# Designing a nanobody against a helix-turn-helix domain protein

The target is a helix-turn-helix domain protein from unclassified Chloroflexota.

Target sequence: MPQSMASDTSSKAHTPPSLDLYTVAETAAILSVSQKSVFAWIKEGLLPAIRIGPGQKLIRVRRKDLEEFIARQQFPAPNSRPK

Starting nanobody, numbered sequentially along the chain: QVQLQESGGGLVQAGGSLRLSCAASRSISDFLAMNWYRQPPGMQRELVATISSSGFIGYADSVKGRFTISRDRARNTVYLQMNSLKPEDTGVYYCNARLFNRATGSLVDYWGQGTQVTVSS

In silico complex, binder last:
Amino acid sequence: MPQSMASDTSSKAHTPPSLDLYTVAETAAILSVSQKSVFAWIKEGLLPAIRIGPGQKLIRVRRKDLEEFIARQQFPAPNSRPK
Amino acid sequence: QVQLQESGGGLVQAGGSLRLSCAASRSISDFLAMNWYRQPPGMQRELVATISSSGFIGYADSVKGRFTISRDRARNTVYLQMNSLKPEDTGVYYCNARLFNRATGSLVDYWGQGTQVTVSS
């Protein structure tokens, strides 16, 4: 179903996730955090995300960006972890 | 479901080199990352190097410039080239692979059995 108004929906009823893109729900599971935290990090620019689909309302996290985010958490500078 | 087998460990003099290998029983492109950890005698396991599926590479500060992680996707194998070895590098080295199973929504870590590296002075 095209979504012409909302920009932060986690719905994907009409677009299945691709192998190279993760939904917000999948991202939250991988990071062991709430979806709310994932949305906040995306909004703050800490976790890169893209918008796809008609009206660009579906939020996705590229596999490579998630992998890089995880790796940076494993080798953080002191007191610089994203929140 | 996934087996990881390390090889290439051994006894080496300080200043020497070793190359560790980790062969995976499935395509290494399926993992979010493959990692090398080490456990020095009497200490906690620590992350040494990472290579992500997309090719992002990271190192612990203690090994940066001396160790190089690499991969051969055709052979489903990840390597750790260890140069300028020090006695402090002594420990059991473990290969780790992190898989997100989309069908179950589960994040799973797979571990090899480890390979001993001993660096003598």
């Amino acid at each position: 179903m095209p979504q012409s108004m909302a920009s932060d929906t986690s719905s994907k009823a009409h677009t299945p996730p691709s192998l190279d893109l993760y939904t917000v729900a999948e991202t939250a599971a991988i990071l062991s955090v709430s979806q709310k935290s994932v949305f906040a990090w995306i909004k703050e620019g800490l976790l890169p995300a893209i918008r796809i689909g008609p009206g660009q309302k579906l939020i996705r996290v590229r596999r490579k960006d998630l992998e890089e985010f995880i790796a940076r958490q494993q080798f953080p500078a002191p007191n610089s972890r994203p929140k | 479901q996934v087996q990881l087998q390390e090889s290439g460990g051994g006894l080496v003099q300080a200043g020497g080199s070793l190359r560790l290998s980790c062969a995976a029983s499935r395509s290494i492109s399926d993992f979010l990352a493959m990692n090398w950890y080490r456990q020095p005698p009497g200490m906690q396991r620590e992350l040494v190097a990472t290579i992500s599926s997309s090719g992002f590479i990271g190192y612990a500060d203690s090994v940066k410039g001396r160790f190089t992680i690499s991969r051969d996707r055709a052979r489903n194998t990840v390597y750790l080239q260890m140069n300028s070895l020090k006695p402090e590098d002594t420990g059991v080295y473990y290969c780790n692979a992190r898989l997100f199973n989309r069908a179950t929504g589960s994040l799973v870590d797979y571990w090899g059995q480890g390979t001993q590296v001993t660096v003598s002075s």

Nothing here was tested in an assay, and every structure and effect on binding is a computed prediction.

## CDR3 and CDR2 near the target's I30 and R63

The first candidate makes the substitution F100->M in the binder's CDR3, where the phenylalanine rests against target Y22, E26, A29 and I30. The change is predicted to render the binder much less potent than the starting design, which remains the baseline. The variant cannot be placed reliably on the target. A flexible methionine may be a poor replacement for a broad, rigid ring on this largely nonpolar patch.

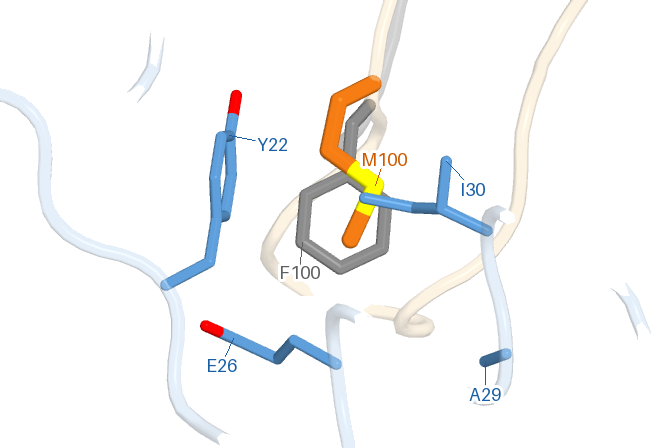
F100->M beside target Y22, E26, A29 and I30, with the old side chain in gray, the new one in orange and target residues in blue. Each close-up shows one of several predicted models, with close polar atoms joined by dashes; a bond that most other predictions lack is treated as absent in the text.

Next is S53->F in CDR2, where the serine hydrogen-bonds to target R63. Grafting it onto the baseline leaves the predicted grip about the same, and it is not kept. The ring lies against R63, so packing perhaps makes up for the lost hydrogen bond.

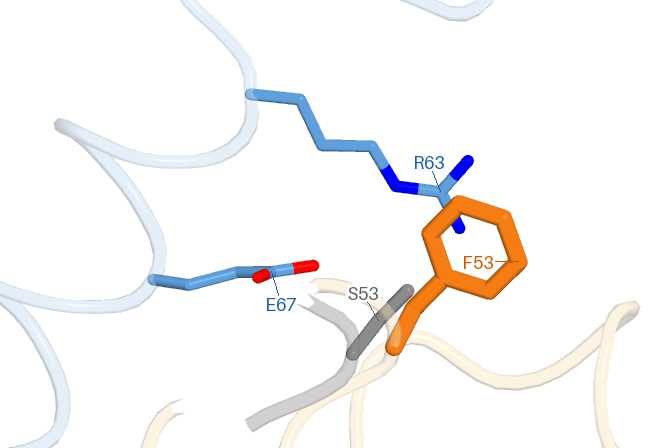
S53->F beside target R63 and E67.

The following candidate pairs S53->H with G105->M in CDR3. Binder S53 has its hydrogen bond to target R63, while G105 only grazes target A29. The modeled complex suggests that the pair tightens binding, and it becomes the baseline.

H53 both hydrogen-bonds to R63 and packs against it, and M105 reaches target A25 and E26. Binder A60 also meets target F75, while binder F31 loses its backbone hydrogen bond to R63. Added packing is a plausible cause, but this candidate cannot separate the two substitutions.

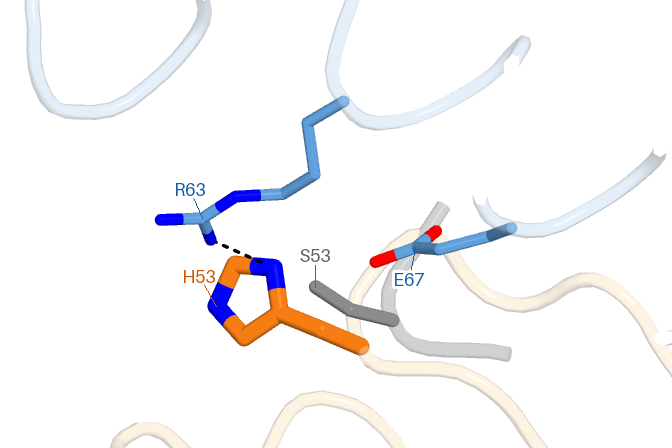
S53->H beside target R63 and E67.

Farther along CDR3, L107->R replaces a leucine that only brushes target I30. Swapped into the baseline, it is not expected to alter binding appreciably, so leucine stays. The arginine hydrogen-bonds to the backbone of I30, apparently an even trade for a marginal nonpolar contact.

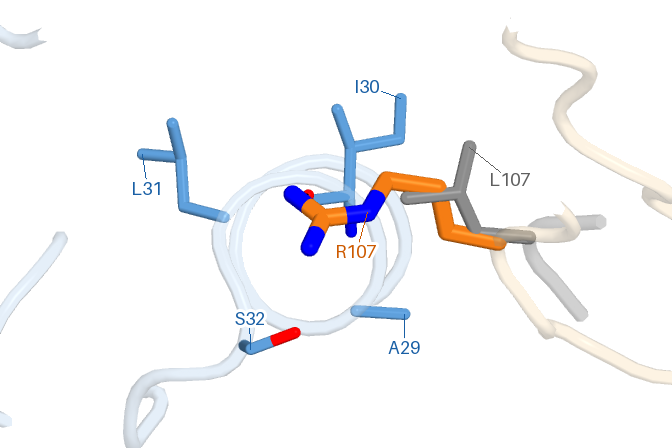
L107->R beside target A29, I30, L31 and S32.

## The helical face around the target's I70, and its neighbors

In CDR1, A33->V enlarges a residue that has no stable contact with the target. The variant is predicted to bind more strongly and becomes the baseline.

V33 packs against target I70, and its branched side chain probably fills space that alanine left empty. The surroundings shift too. Binder S29 and F31 gain backbone hydrogen bonds to target R63, and binder L32 packs against that arginine. Meanwhile, the hydrogen bonds from binder S52 to target E67 and from H53 to R63 disappear, as does the contact between A60 and F75.

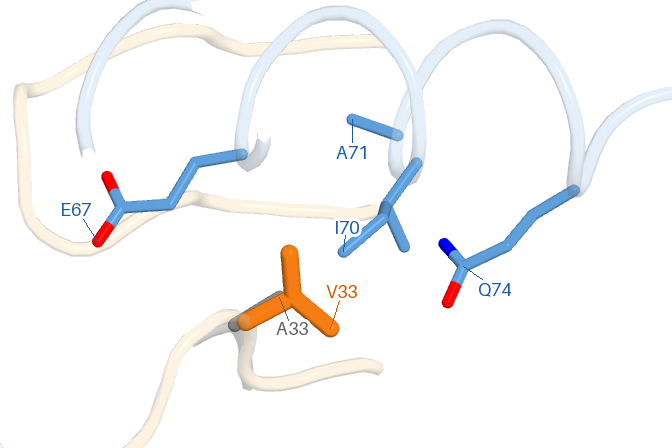
A33->V beside target E67, I70, A71 and Q74, with the old binder laid onto the new pose.

Two CDR2 substitutions now come together, H53->Y and F56->M. Binder H53 packs against target R63 and E67 and has a backbone hydrogen bond with E67, while F56 covers target E68, A71 and R72. In the predictions, the pair appears to compromise binding severely, and it is dropped.

Y53 retains only R63 and M56 only E68. Binder L32 also comes away from target R63, E67 and I70. The loss of packing is widespread, and neither substitution can be singled out.

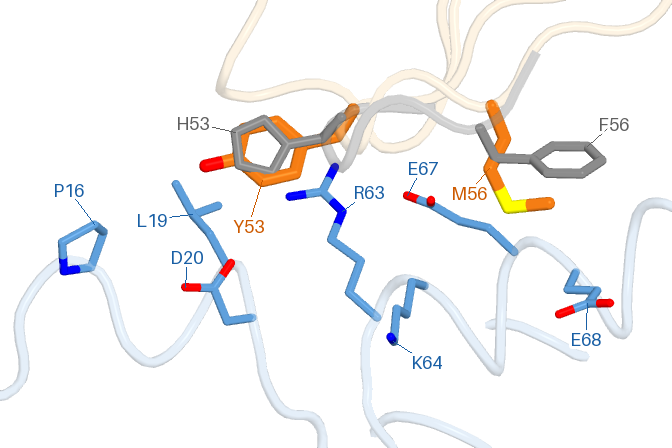
H53->Y and F56->M amid target L19, R63, K64, E67 and E68.

L107->R returns on the current baseline, where the leucine now packs against target I30. This time it is predicted to render the binder less potent and is set aside. The arginine again finds the backbone of I30, but the packing there is gone, along with binder L32's contact with target I70. The likely difference is that leucine now has a real contact to lose. The same substitution can behave differently as the interface around it changes.

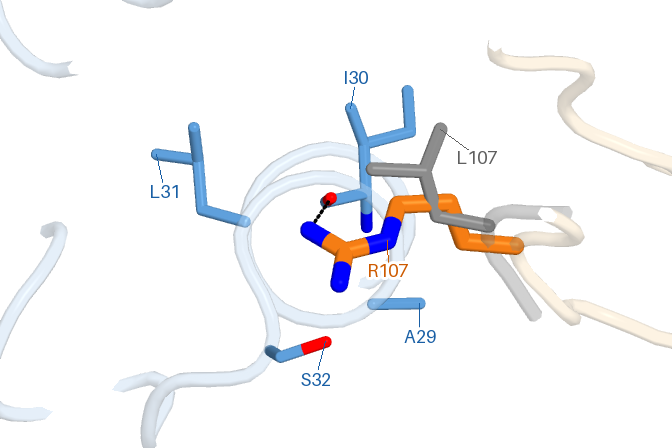
L107->R beside target A29, I30, L31 and S32.

Back in CDR2, G58->I puts a side chain where glycine scarcely reaches target F75. Grafting it onto the baseline improves the predicted grip, and it is carried forward. I58 packs against target A71, R72 and F75. An alanine, the aliphatic stem of an arginine and an aromatic ring all offer nonpolar surface, which isoleucine probably buries.

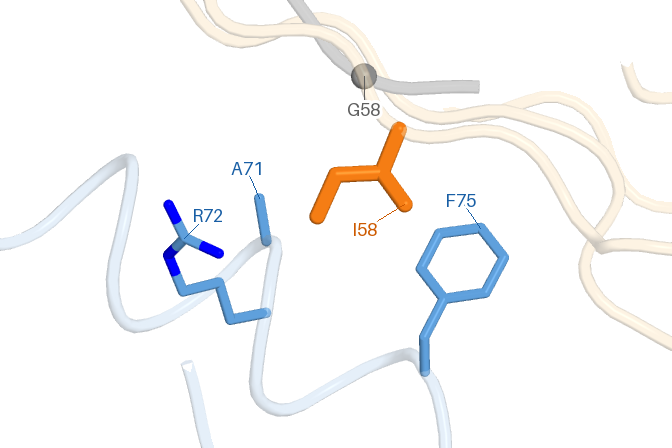
G58->I beside target A71, R72 and F75.

## CDR2 along the target's E67 and E68

H53->S restores the original serine, removing a histidine that packs against target R63 and shares a backbone hydrogen bond with target E67. The modeled complex suggests essentially no change in binding, and the baseline keeps histidine.

Serine preserves the backbone bond but gives up the packing, while binder D30 gains a backbone hydrogen bond to R63. Histidine therefore seems dispensable here. This hints that M105 supplied the earlier pair's gain, although the background has since changed.

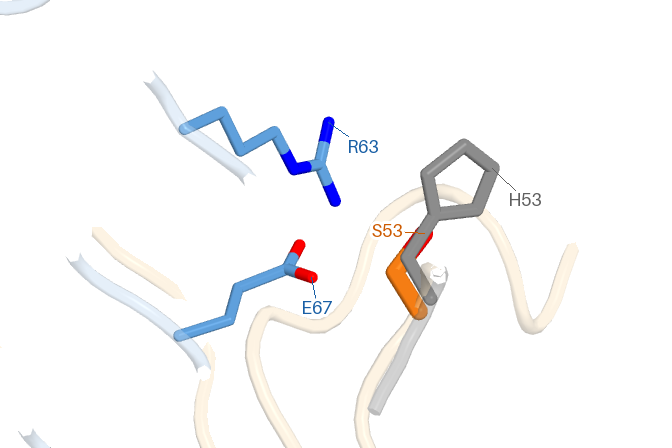
H53->S beside target R63 and E67.

H53->R replaces the same histidine, with its contacts to target R63 and E67. Swapped into the baseline, it is predicted to impair binding greatly and is discarded. No dependable bound arrangement emerges. Since serine, histidine and phenylalanine have each been tolerated, the trouble may be a long, positively charged side chain next to the target's own R63.

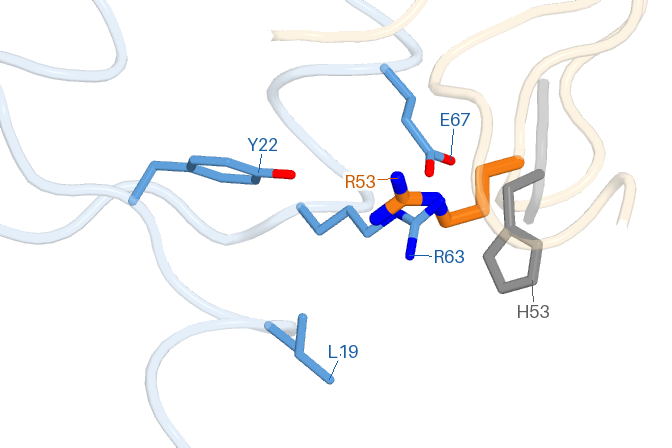
H53->R near target L19, Y22, R63 and E67, with the variant laid onto the earlier design's pose.

F56->N exchanges the ring covering target E68, A71 and R72 for a small amide. The variant is expected to bind far less strongly, so phenylalanine stays. N56 touches only E68, and is probably too short and polar to cover the rest of this stretch of helix.

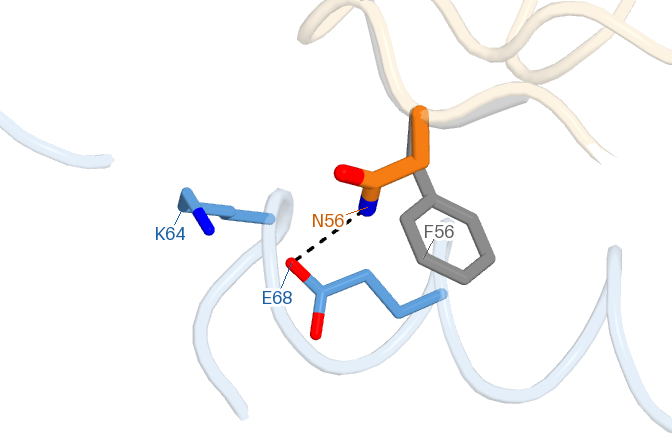
F56->N near target K64 and E68, with the old binder laid onto the new pose.

F56->A cuts the same ring, spanning target E68, A71 and R72, down to a methyl group. The calculation indicates that this compromises binding, and it is not adopted. Alanine also keeps only E68. Binder H53 gains packing against target E67, while binder L32 loses it against target R63. Lost coverage again seems the cause, and the penalty may be milder than asparagine's because no polar group needs a partner.

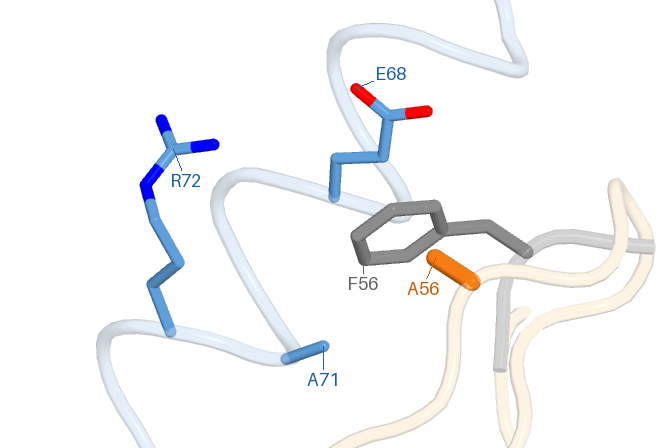
F56->A beside target E68, A71 and R72.

## CDR3 and CDR1 at the target's E26 and R63

R102->N alters a CDR3 arginine that packs against target Y22 and forms a salt bridge with target E26. It is predicted to render the binder much less potent, and arginine is retained. N102 makes no lasting contact, and binder S54 loses its packing against target K64. Asparagine lacks both the reach and the charge of arginine, and either could matter.

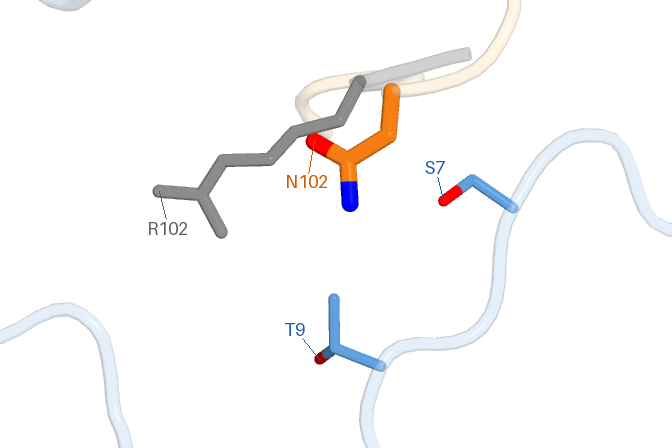
R102->N with target S7 and T9, the old binder laid onto the new pose.

In CDR1, F31->I changes a residue whose contact is a backbone hydrogen bond to target R63. Grafting it onto the baseline leaves the modeled grip much as it was, and the baseline stands. I31 makes the same bond, which probably explains why the side chain matters little.

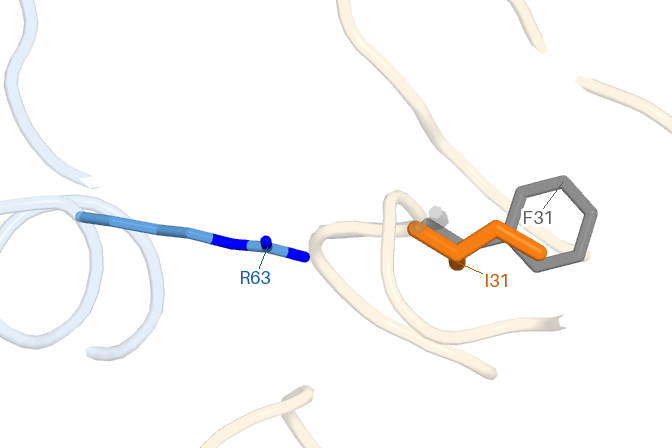
F31->I beside target R63.

## CDR2 from the target's E67 to F75

S52->N enlarges a binder serine that sits against target E67. The modeling suggests that this loosens binding sharply, and it is not kept. The variant has no trustworthy placement on the target, so there are no contacts to explain the result. One possibility is that the site has room only for a small side chain.

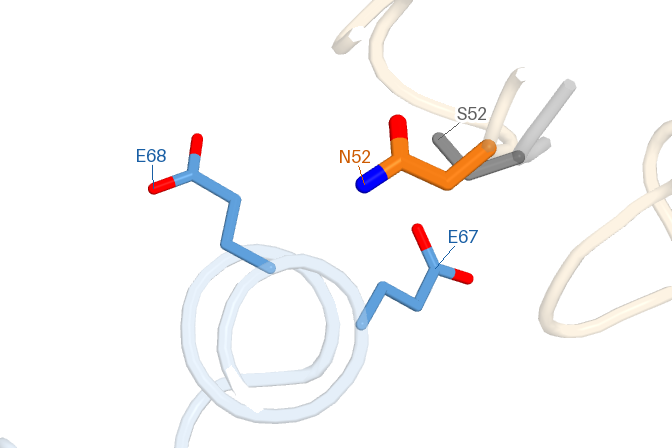
S52->N beside target E67 and E68.

The next candidate combines F56->Y with L107->R. Binder F56 lies across target E68, A71 and R72, and L107 packs against target I30. Swapped into the baseline, the pair is predicted to impair binding and is left behind.

Y56 keeps the ring's contacts, and R107 packs against I30 while hydrogen-bonding to its backbone and to target S32. Elsewhere, binder L32 loses target R63, binder M105 loses target A29, and binder R98 loses its hydrogen bond to target Q74. New bonds at one site may come at a cost elsewhere, though the blame cannot be divided between the substitutions.

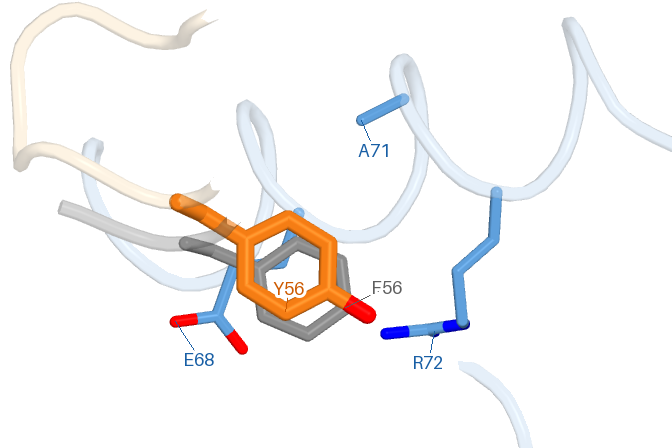
F56->Y beside target E68, A71 and R72.

F56->L puts an aliphatic side chain in place of the ring over target E68, A71 and R72. The variant is expected to bind about as strongly, and the baseline is unchanged.

L56 holds E68 and R72, while binder V33 picks up A71. Binder S54 gains a hydrogen bond to E68, and binder L32 loses contact with target E67. Aromaticity seems unnecessary if a nonpolar side chain still reaches R72, which alanine, asparagine and the paired methionine do not.

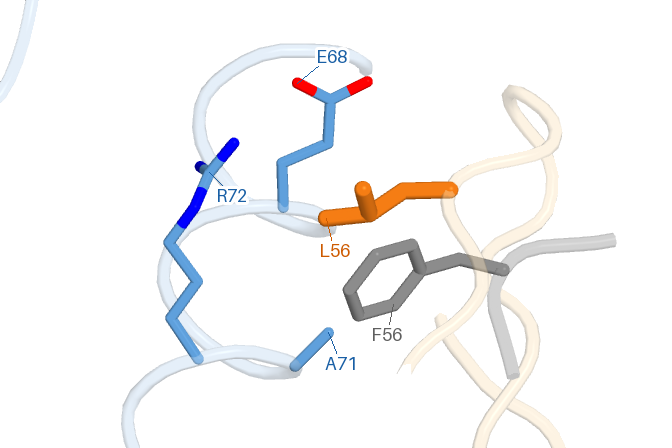
F56->L beside target E68, A71 and R72.

T50->A now accompanies F56->Y. Binder T50 packs against target A71 and hydrogen-bonds to target Q74, beside F56 on E68, A71 and R72. In the predictions, this pair appears to compromise binding heavily, and it is dropped.

Y56 preserves its packing and adds a hydrogen bond to R72, but A50 only skims Q74 and F75. Losing threonine's contacts is a plausible cause. However, tyrosine is never tried alone, and both candidates containing it fare worse than the baseline.

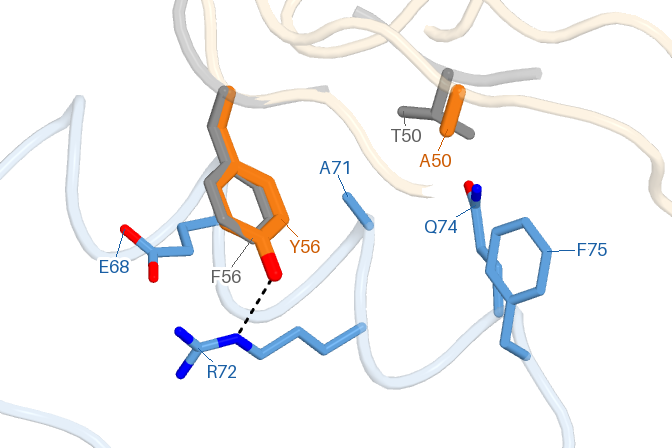
F56->Y and T50->A beside target E68, A71, R72, Q74 and F75.

## The whole interface

The best design carries A33->V, S53->H, G58->I and G105->M. It is predicted to bind far better than the starting nanobody, with moderate confidence in the modeled interface.

Final sequence: QVQLQESGGGLVQAGGSLRLSCAASRSISDFLVMNWYRQPPGMQRELVATISHSGFIIYADSVKGRFTISRDRARNTVYLQMNSLKPEDTGVYYCNARLFNRATMSLVDYWGQGTQVTVSS

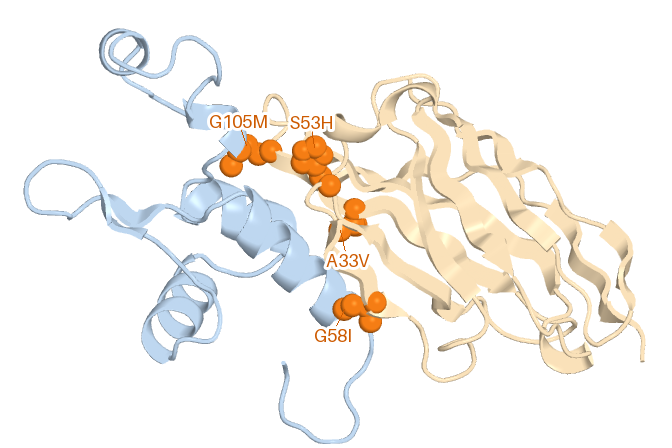
The final complex, with the target in pale blue, the binder in pale orange and the side chains that differ from the start as orange spheres.

The predictions favor nonpolar coverage of the target surface from E68 to F75. That means valine at binder position 33 against I70, isoleucine at 58 against A71, R72 and F75, and phenylalanine or leucine at 56. Around this packing, binder N35, T50 and R98 hydrogen-bond to target Q74, and binder S52 and S54 sit against target E67. Target R63 is held partly by the CDR1 backbone, and positions 31 and 53 allow some choice of side chain.

On the patch formed by target Y22, A25, E26, A29 and I30, the predictions favor the aromatic F100 and the long, positive R102, with its salt bridge to E26. Nonpolar M105 and L107 extend that coverage, although methionine's benefit is only inferred.

They disfavor methionine at binder position 100, asparagine at 52, 56 or 102, alanine at 56, arginine at 53, and arginine at 107 once leucine packs there. On this target, the predicted gains come with added packing, and an extra hydrogen bond is not enough by itself.